Editing a minibinder against a DUF1367 domain-containing protein

The target, a DUF1367 domain-containing protein: MKLYVQKQLNGSLVPCHNSDWEKAKKLKPNNEYLVEIKQPRNIKFHRKFFALINMLFDNQEQYKNIERLRKDLIIEAGYYDEWVDLNGEIKREAKSVSFAKMSEMEFSELYSRVVDVIVQYFHFDKQDIIDNVEQYF

The starting minibinder: NNNNGGGESEEEREEREEILTELFERIQHLVDDIEDEKEEGGEDSEEIIERLEEELESTKSEFLELVDEDPELASKWFLSEEIEALR

Computed backbone of the complex, before any changes:
């Protein structure tokens, strides 16, 4: 059984949506249940990552394709699949940051590493990155 | 600088962004609900899954329609692979 819950200020967990309330009705009052809580992907944090990439793209001239820039940053941050092609050459492909393929915990770590890559390769001050991302948000 | 002169206003773009965000979140919840129902497998699971899948397809179509109306705006906030996975 999976349902979305929200923590109230009083500490209780309540279902988020109508379908979650319908699932919760199957549970019996005063019964003990073992639950596992996972943080779902956060759309606002996802948009923050895109704001970071958009800001960088607008402030550099090396990359003409924003998707290439994003993928190269992800690879340089260490998030890639690797194989040997038919020519014997090592190839790397950026891992997907999509909701379907990356957890919120992995995405949070990736975000931090991408900021560090940007500082290293584009010579931005880290605080300036933080401040400018807020403008794109 | 004349938002009234020939296109979508800043308010209209912000509203589109909010609607896209809400639809995308709804899609993720529907996918999770369908997966959960398939794993639990109750007496009415086939009917519930069919209803959820109909709502999912309707929600995907609404999202993609808004994406196709302004692909540049959508590309600012969603991966091309996320959009293509919904087609």

The binder's first helix runs past target R47, I43 and F99 toward M1, K2 and K23. Its third and fourth helices, with the loop between them, meet target F50, N54, R70 and the loop from S96 to F99. All structures and binding outcomes here are computed by a model, and none is measured in an experiment. Every edit is to the binder, and each variant is compared with the reference, the best design so far.

Do D33S and K76R weaken predicted binding? In the first helix, D33 hydrogen-bonds to target S19 and pairs with K23, but sits near the like charge of D20. In the third, K76 bonds to target N54 through its backbone. No, they strengthen it, and this variant becomes the reference. S33 makes no steady contact, while R76 adds packing on target N54 and I66 and a salt bridge to D58. Arginine's reach and the relief of repulsion may both help.

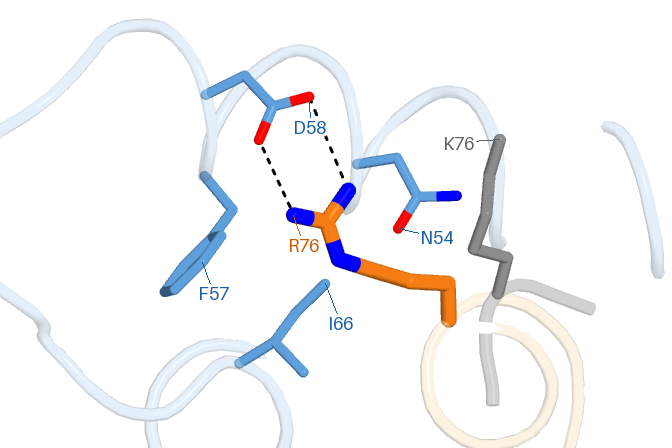
K76R beside target N54, F57, D58 and I66, with the old side chain gray, the new one orange and target residues blue. The close-ups each come from a single predicted structure, whose polar contacts are dashed; the text counts only contacts that most of the models share.

Is predicted binding lost with L79I and E82G? The loop residue L79 rests against target F50, R70, V97 and S98, and E82 against S98. Yes, it declines sharply, and the model cannot place the binder reliably. Isoleucine's branching may crowd the loop, or glycine may loosen the fourth helix.

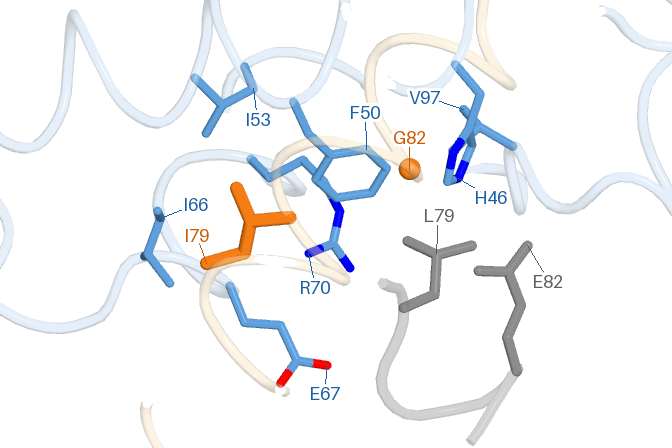
L79I and E82G on the reference pose, with target H46, F50, I53, I66, E67, R70 and V97.

Do R26M, E37D and R76K undermine the reference's modelled binding? Binder R26 and E37 have no steady partners, while R76 reaches target N54, D58 and I66. Yes, they undermine it. M26 stays free and D37 grazes target K23. K76 keeps only its backbone bond, so giving up arginine's side-chain contacts is a likely cause.

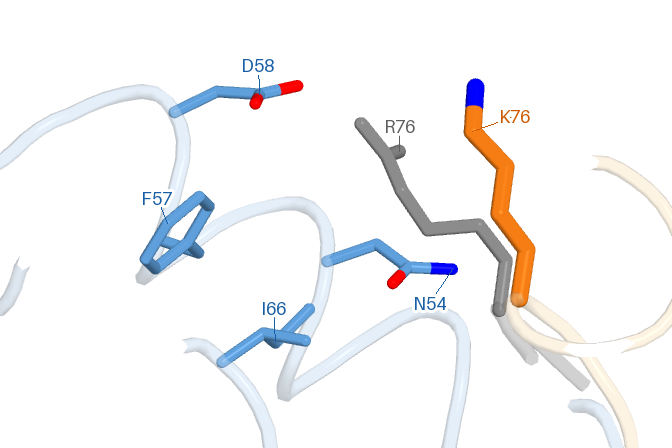
R76K with target N54, F57, D58 and I66.

Is the variant with T21L and E69K expected to keep, gain or lose binding? T21, in the first helix, lies against target I43, and E69, in the second, has no steady contact. It is likely to gain binding, and both edits carry forward. L21 covers target R47 as well as I43, and binder W77 gains a backbone bond to target H46. With K69 still off the interface, leucine's larger nonpolar surface is the more plausible explanation.

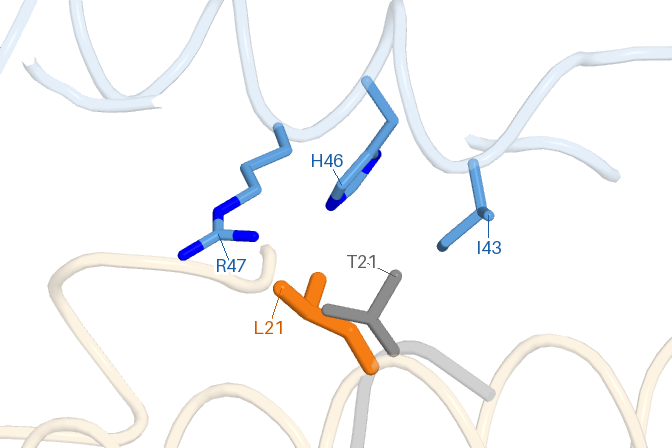
T21L with target I43, H46 and R47.

How would E25L, D36E and E82Q change modelled engagement? E25 lies on target I43, D36 bonds to the target's K2 backbone and pairs with K23, and E82 meets target S98 and the F99 backbone. They weaken it greatly, and the binder shifts. L25 touches target N42 and I43, but E36 only brushes its partners and Q82 has none. Binder F24 and Q28 also leave target F99. Even conservative swaps can apparently upset polar contacts that depend on exact length or charge.

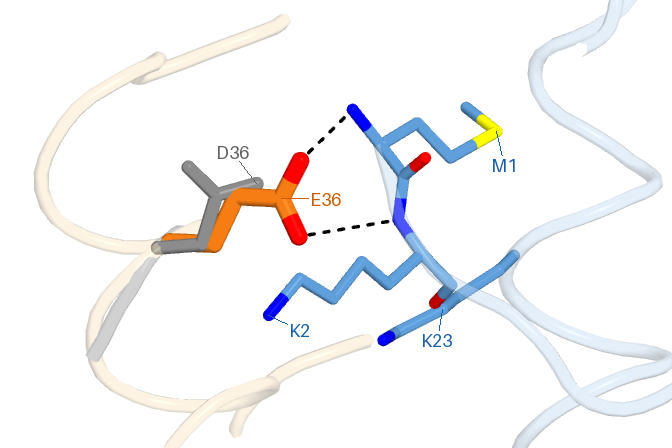
D36E with target M1, K2 and K23, the old binder laid onto the variant's pose.

Do D36E and R76G make a better or a worse predicted binder? D36 holds target K2 and K23, and R76 holds target N54, D58 and I66. A much worse one, with no dependable pose. Glycine removes the packing at 76 and glutamate may overshoot at 36, which would disturb both ends of the interface.

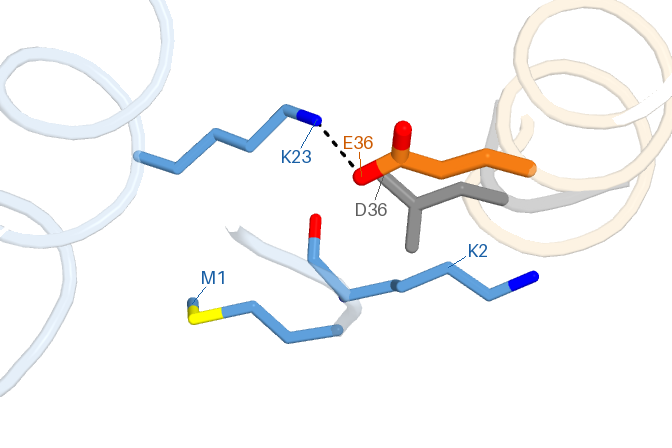
D36E with target M1, K2 and K23.

Do F24S and F78Y weaken predicted binding? F24 sits against target I43 and F99, while the loop's F78 only skims target H46 and F50. Yes, severely, and no reliable complex emerges. Serine cannot replace a ring on a hydrophobic patch, though tyrosine's added hydroxyl may also be costly.

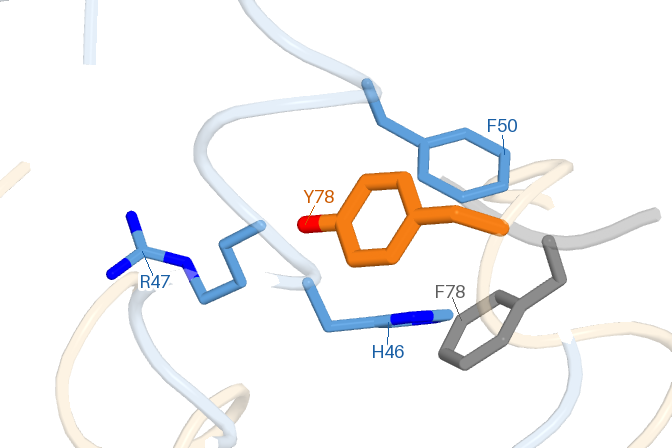
F78Y with target H46, R47 and F50.

Is predicted binding lost with E18K and E81S? E18 grazes target R47, and E81, in the fourth helix, bonds to target S96 and pairs with K101. Yes, it falls steeply. Neither new residue finds a steady partner. Removing acids from beside positively charged target residues probably costs attraction.

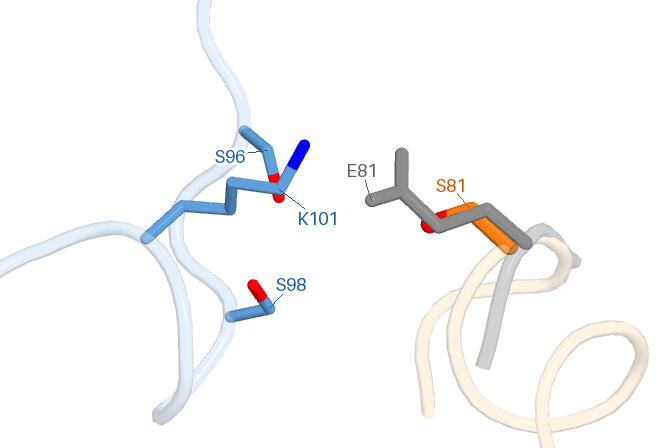
E81S with target S96, S98 and K101.

Do Q28G and L79K undermine the modelled interface? Q28 rests on target F99, and L79 on target F50, R70, V97 and S98. Yes, badly enough that the binder's placement becomes uncertain. Glycine gives up packing and may destabilize the first helix, while lysine could be repelled by target R70.

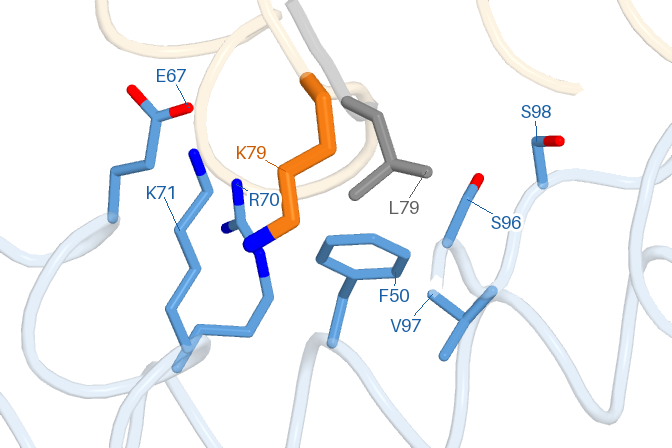
L79K on the reference pose, with target F50, E67, R70, K71, S96, V97 and S98.

Should E17R, E18D and L79D keep, gain or lose binding in the model? E17 forms a salt bridge with target R47, which E18 only grazes, and L79 nestles among target F50, R70, V97 and S98. They are likely to gain binding, and this variant becomes the reference. D18 takes over the bridge to target R47, and binder R76 adds a hydrogen bond to target N54. Yet R17 sits near the like charge of target R47, and D79 near that of target E67, without leucine's packing. The contacts do not readily explain the gain, but leucine at 79 is evidently dispensable here.

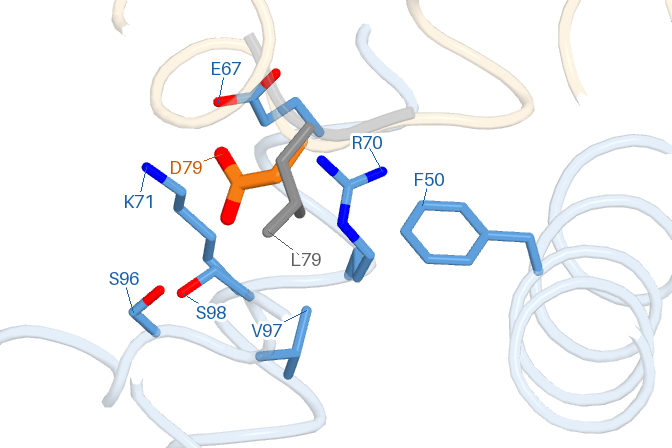
L79D with target F50, E67, R70, K71, S96, V97 and S98.

How would E25Q and Q28Y change predicted engagement? E25 lies on target I43, and Q28 on target F99. They weaken it. Both new residues keep those partners, but binder F24 loses target I43 and binder R76 loses target I66. The bulkier tyrosine may nudge the binder out of place, although new contacts form elsewhere.

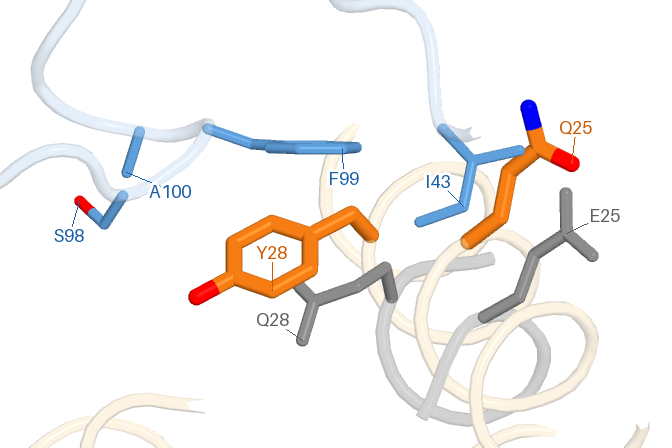
Q28Y and E25Q with target I43, S98, F99 and A100.

Do E35K and F78Y make a better or a worse binder in the model? E35 pairs with target K2, and F78 lightly touches target H46, F50 and R70. A far worse one. K35 loses the salt bridge, Y78 leans on target H46, and binder D18 and L21 lose target R47 and I43, respectively. Charge reversal beside a lysine is a plausible cause, but F78Y now appears in two large declines.

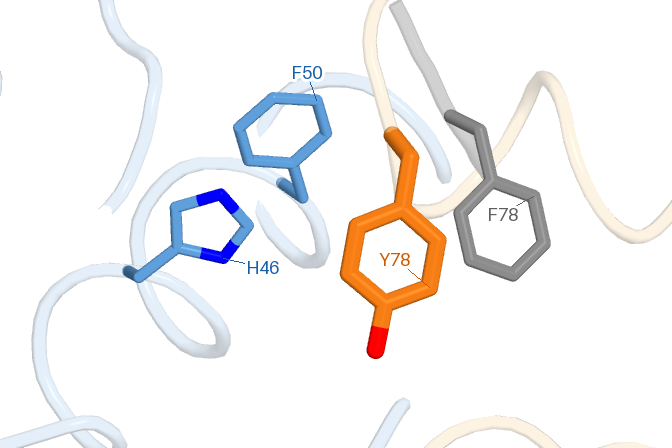
F78Y with target H46 and F50.

Do F24T and W77V weaken predicted binding? F24 covers target I43 and F99. W77, in the third helix, spreads over target R47, F50, A51 and N54, with a backbone bond to H46. Yes, greatly, and the model settles on no trustworthy pose. Small branched side chains probably cannot fill the space of these rings.

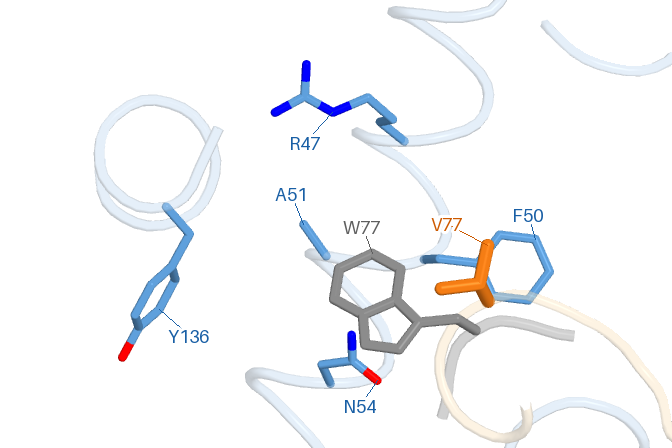
W77V with target R47, F50, A51, N54 and Y136.

Is predicted binding lost with D18M and S80G? D18 pairs with target R47, and S80, in the fourth helix, hydrogen-bonds to target E67. No, it is roughly preserved, and the reference stays. M18 lies against target R47, G80 bonds to target E67 through its backbone, and binder R17 reaches the target's F137 backbone. These substitute contacts seem to compensate.

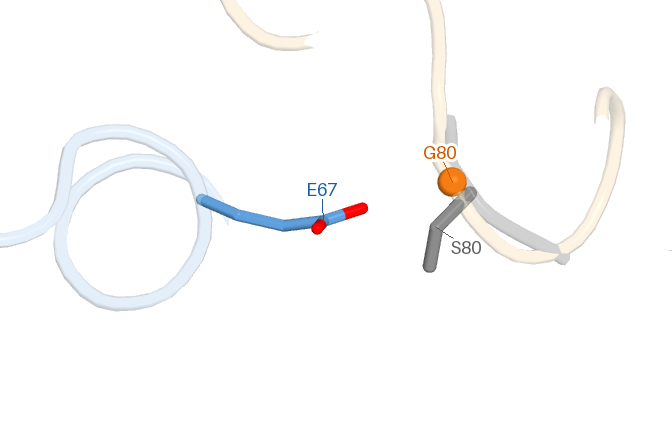
S80G with target E67.

Do E25W and S80N undermine the reference's modelled binding? E25 touches target I43, and S80 bonds to target E67. Yes, they do. W25 spans target I43 and F99, but N80 rests against target E67 without the hydrogen bond. That loss may matter, or tryptophan's bulk may fit poorly despite its extra contact.

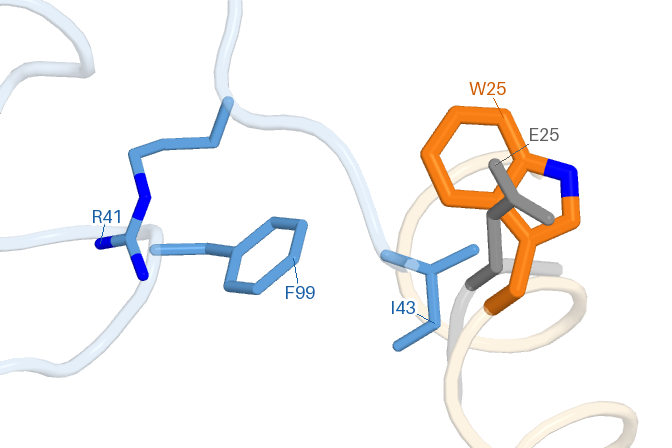
E25W with target R41, I43 and F99.

Is the variant with I19R, Q28Y and D36Y expected to keep, gain or lose binding? I19 has no steady partner, Q28 lies on target F99, and D36 grips target K2 and K23. It is likely to lose binding. R19 stays free and Y28 keeps target F99. Y36 still touches target K2 but gives up the hydrogen bond and salt bridge, a plausible source of the decline.

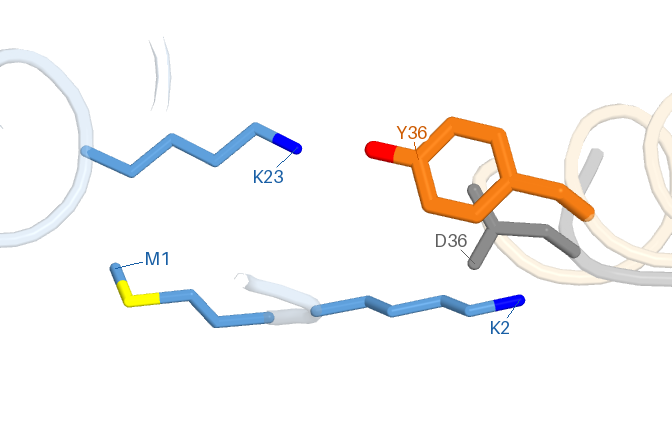
D36Y with target M1, K2 and K23.

How would E40V and R76L change modelled engagement? E40 touches target M1 and pairs with K26, while R76 meets target N54 and I66 and pairs with D58. They leave it about unchanged, and neither is kept. The salt bridges go, but V40 still touches target M1, L76 retains target N54 and I66, and binder H29 and D32 pick up target Y4. Packing may therefore matter more than charge at 76.

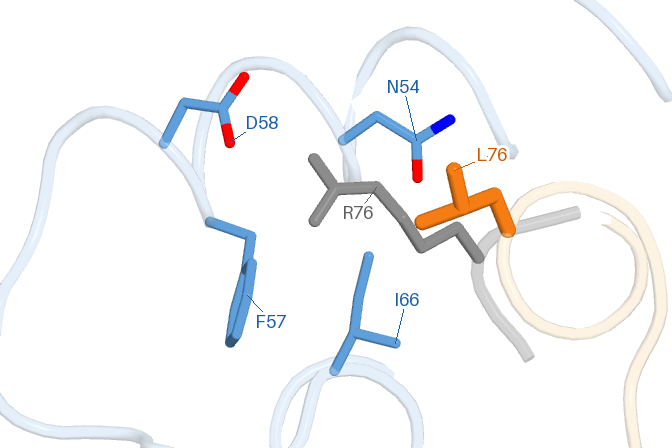
R76L with target N54, F57, D58 and I66.

Do L21T and E37R make a better or a worse predicted binder? L21 covers target I43 and R47, and E37 has no steady contact. A much worse one. T21 reaches only target I43, R37 finds no partner, and binder W77 loses its bond to target H46. This mirrors the earlier gain with leucine, although the added positive charge could contribute.

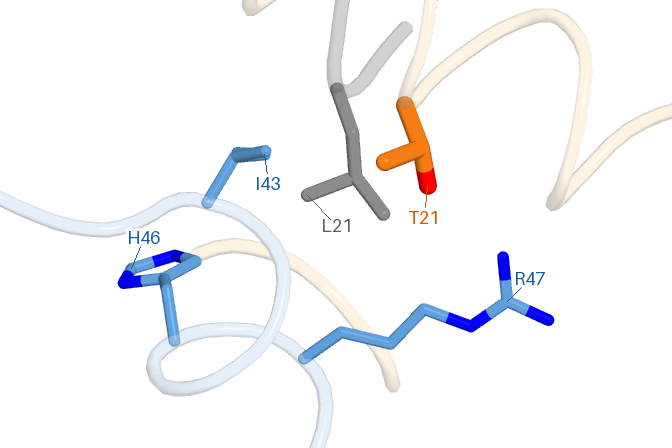
L21T with target I43, H46 and R47.

Do W77D and S80D weaken predicted binding? W77 covers target R47, F50, A51 and N54, and S80 bonds to target E67. Yes, by a wide margin. D77 keeps only the backbone bond to target H46. D80 pairs with target K71 but crowds the like charge of E67, and binder R76 loses target D58. Lost aromatic packing and new repulsion probably both count.

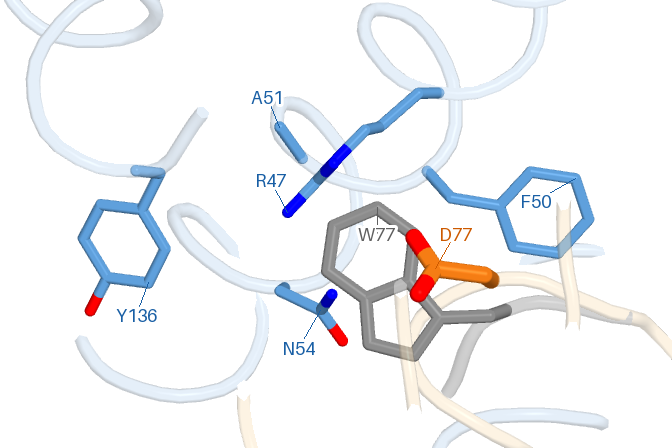
W77D with target R47, F50, A51, N54 and Y136.

The best design carries E17R, E18D, T21L, D33S, E69K, K76R and L79D, and is predicted to bind far better than the start, with a confidently modelled interface: NNNNGGGESEEEREERRDILLELFERIQHLVDSIEDEKEEGGEDSEEIIERLEEELESTKSEFLELVDKDPELASRWFDSEEIEALR

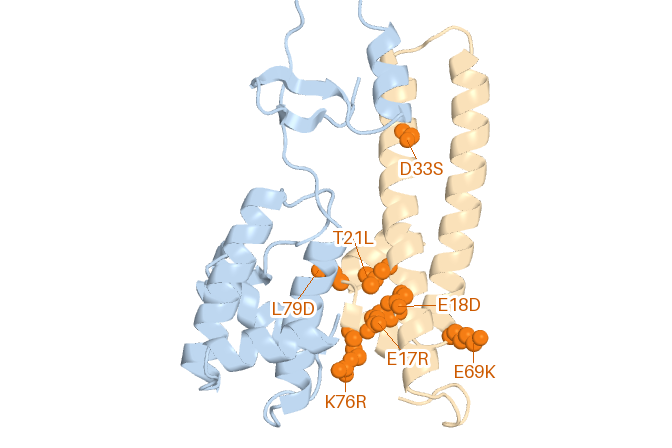
The final complex, with the target pale blue, the binder pale orange and side chains that differ from the start as orange spheres.

What does this target want from a binder? Because edits came in groups, each preference is an inference. The predictions favor large hydrophobic side chains at the center: L21 on target I43 and R47, F24 on target I43 and F99, and W77 across target R47, F50, A51 and N54. Position 76 suits a side chain that packs on target N54 and I66, as arginine and leucine do.

Around these, the predictions favor acids facing the target's lysines: E35 by K2, the short D36 by K2 and K23, and E81 by K101. They also favor keeping binder E25, Q28, F78 and E82. Position 18 accepts aspartate or methionine against target R47, and position 80 suits a small residue that can hydrogen-bond to target E67. Aspartate is accommodated at 79, where variants with isoleucine or lysine fare badly.

The predictions argue against shrinking the rings at 24 and 77, putting lysine at 18 or 35, lengthening D36, placing tyrosine at 28 or 78, or setting a larger or acidic residue at 80.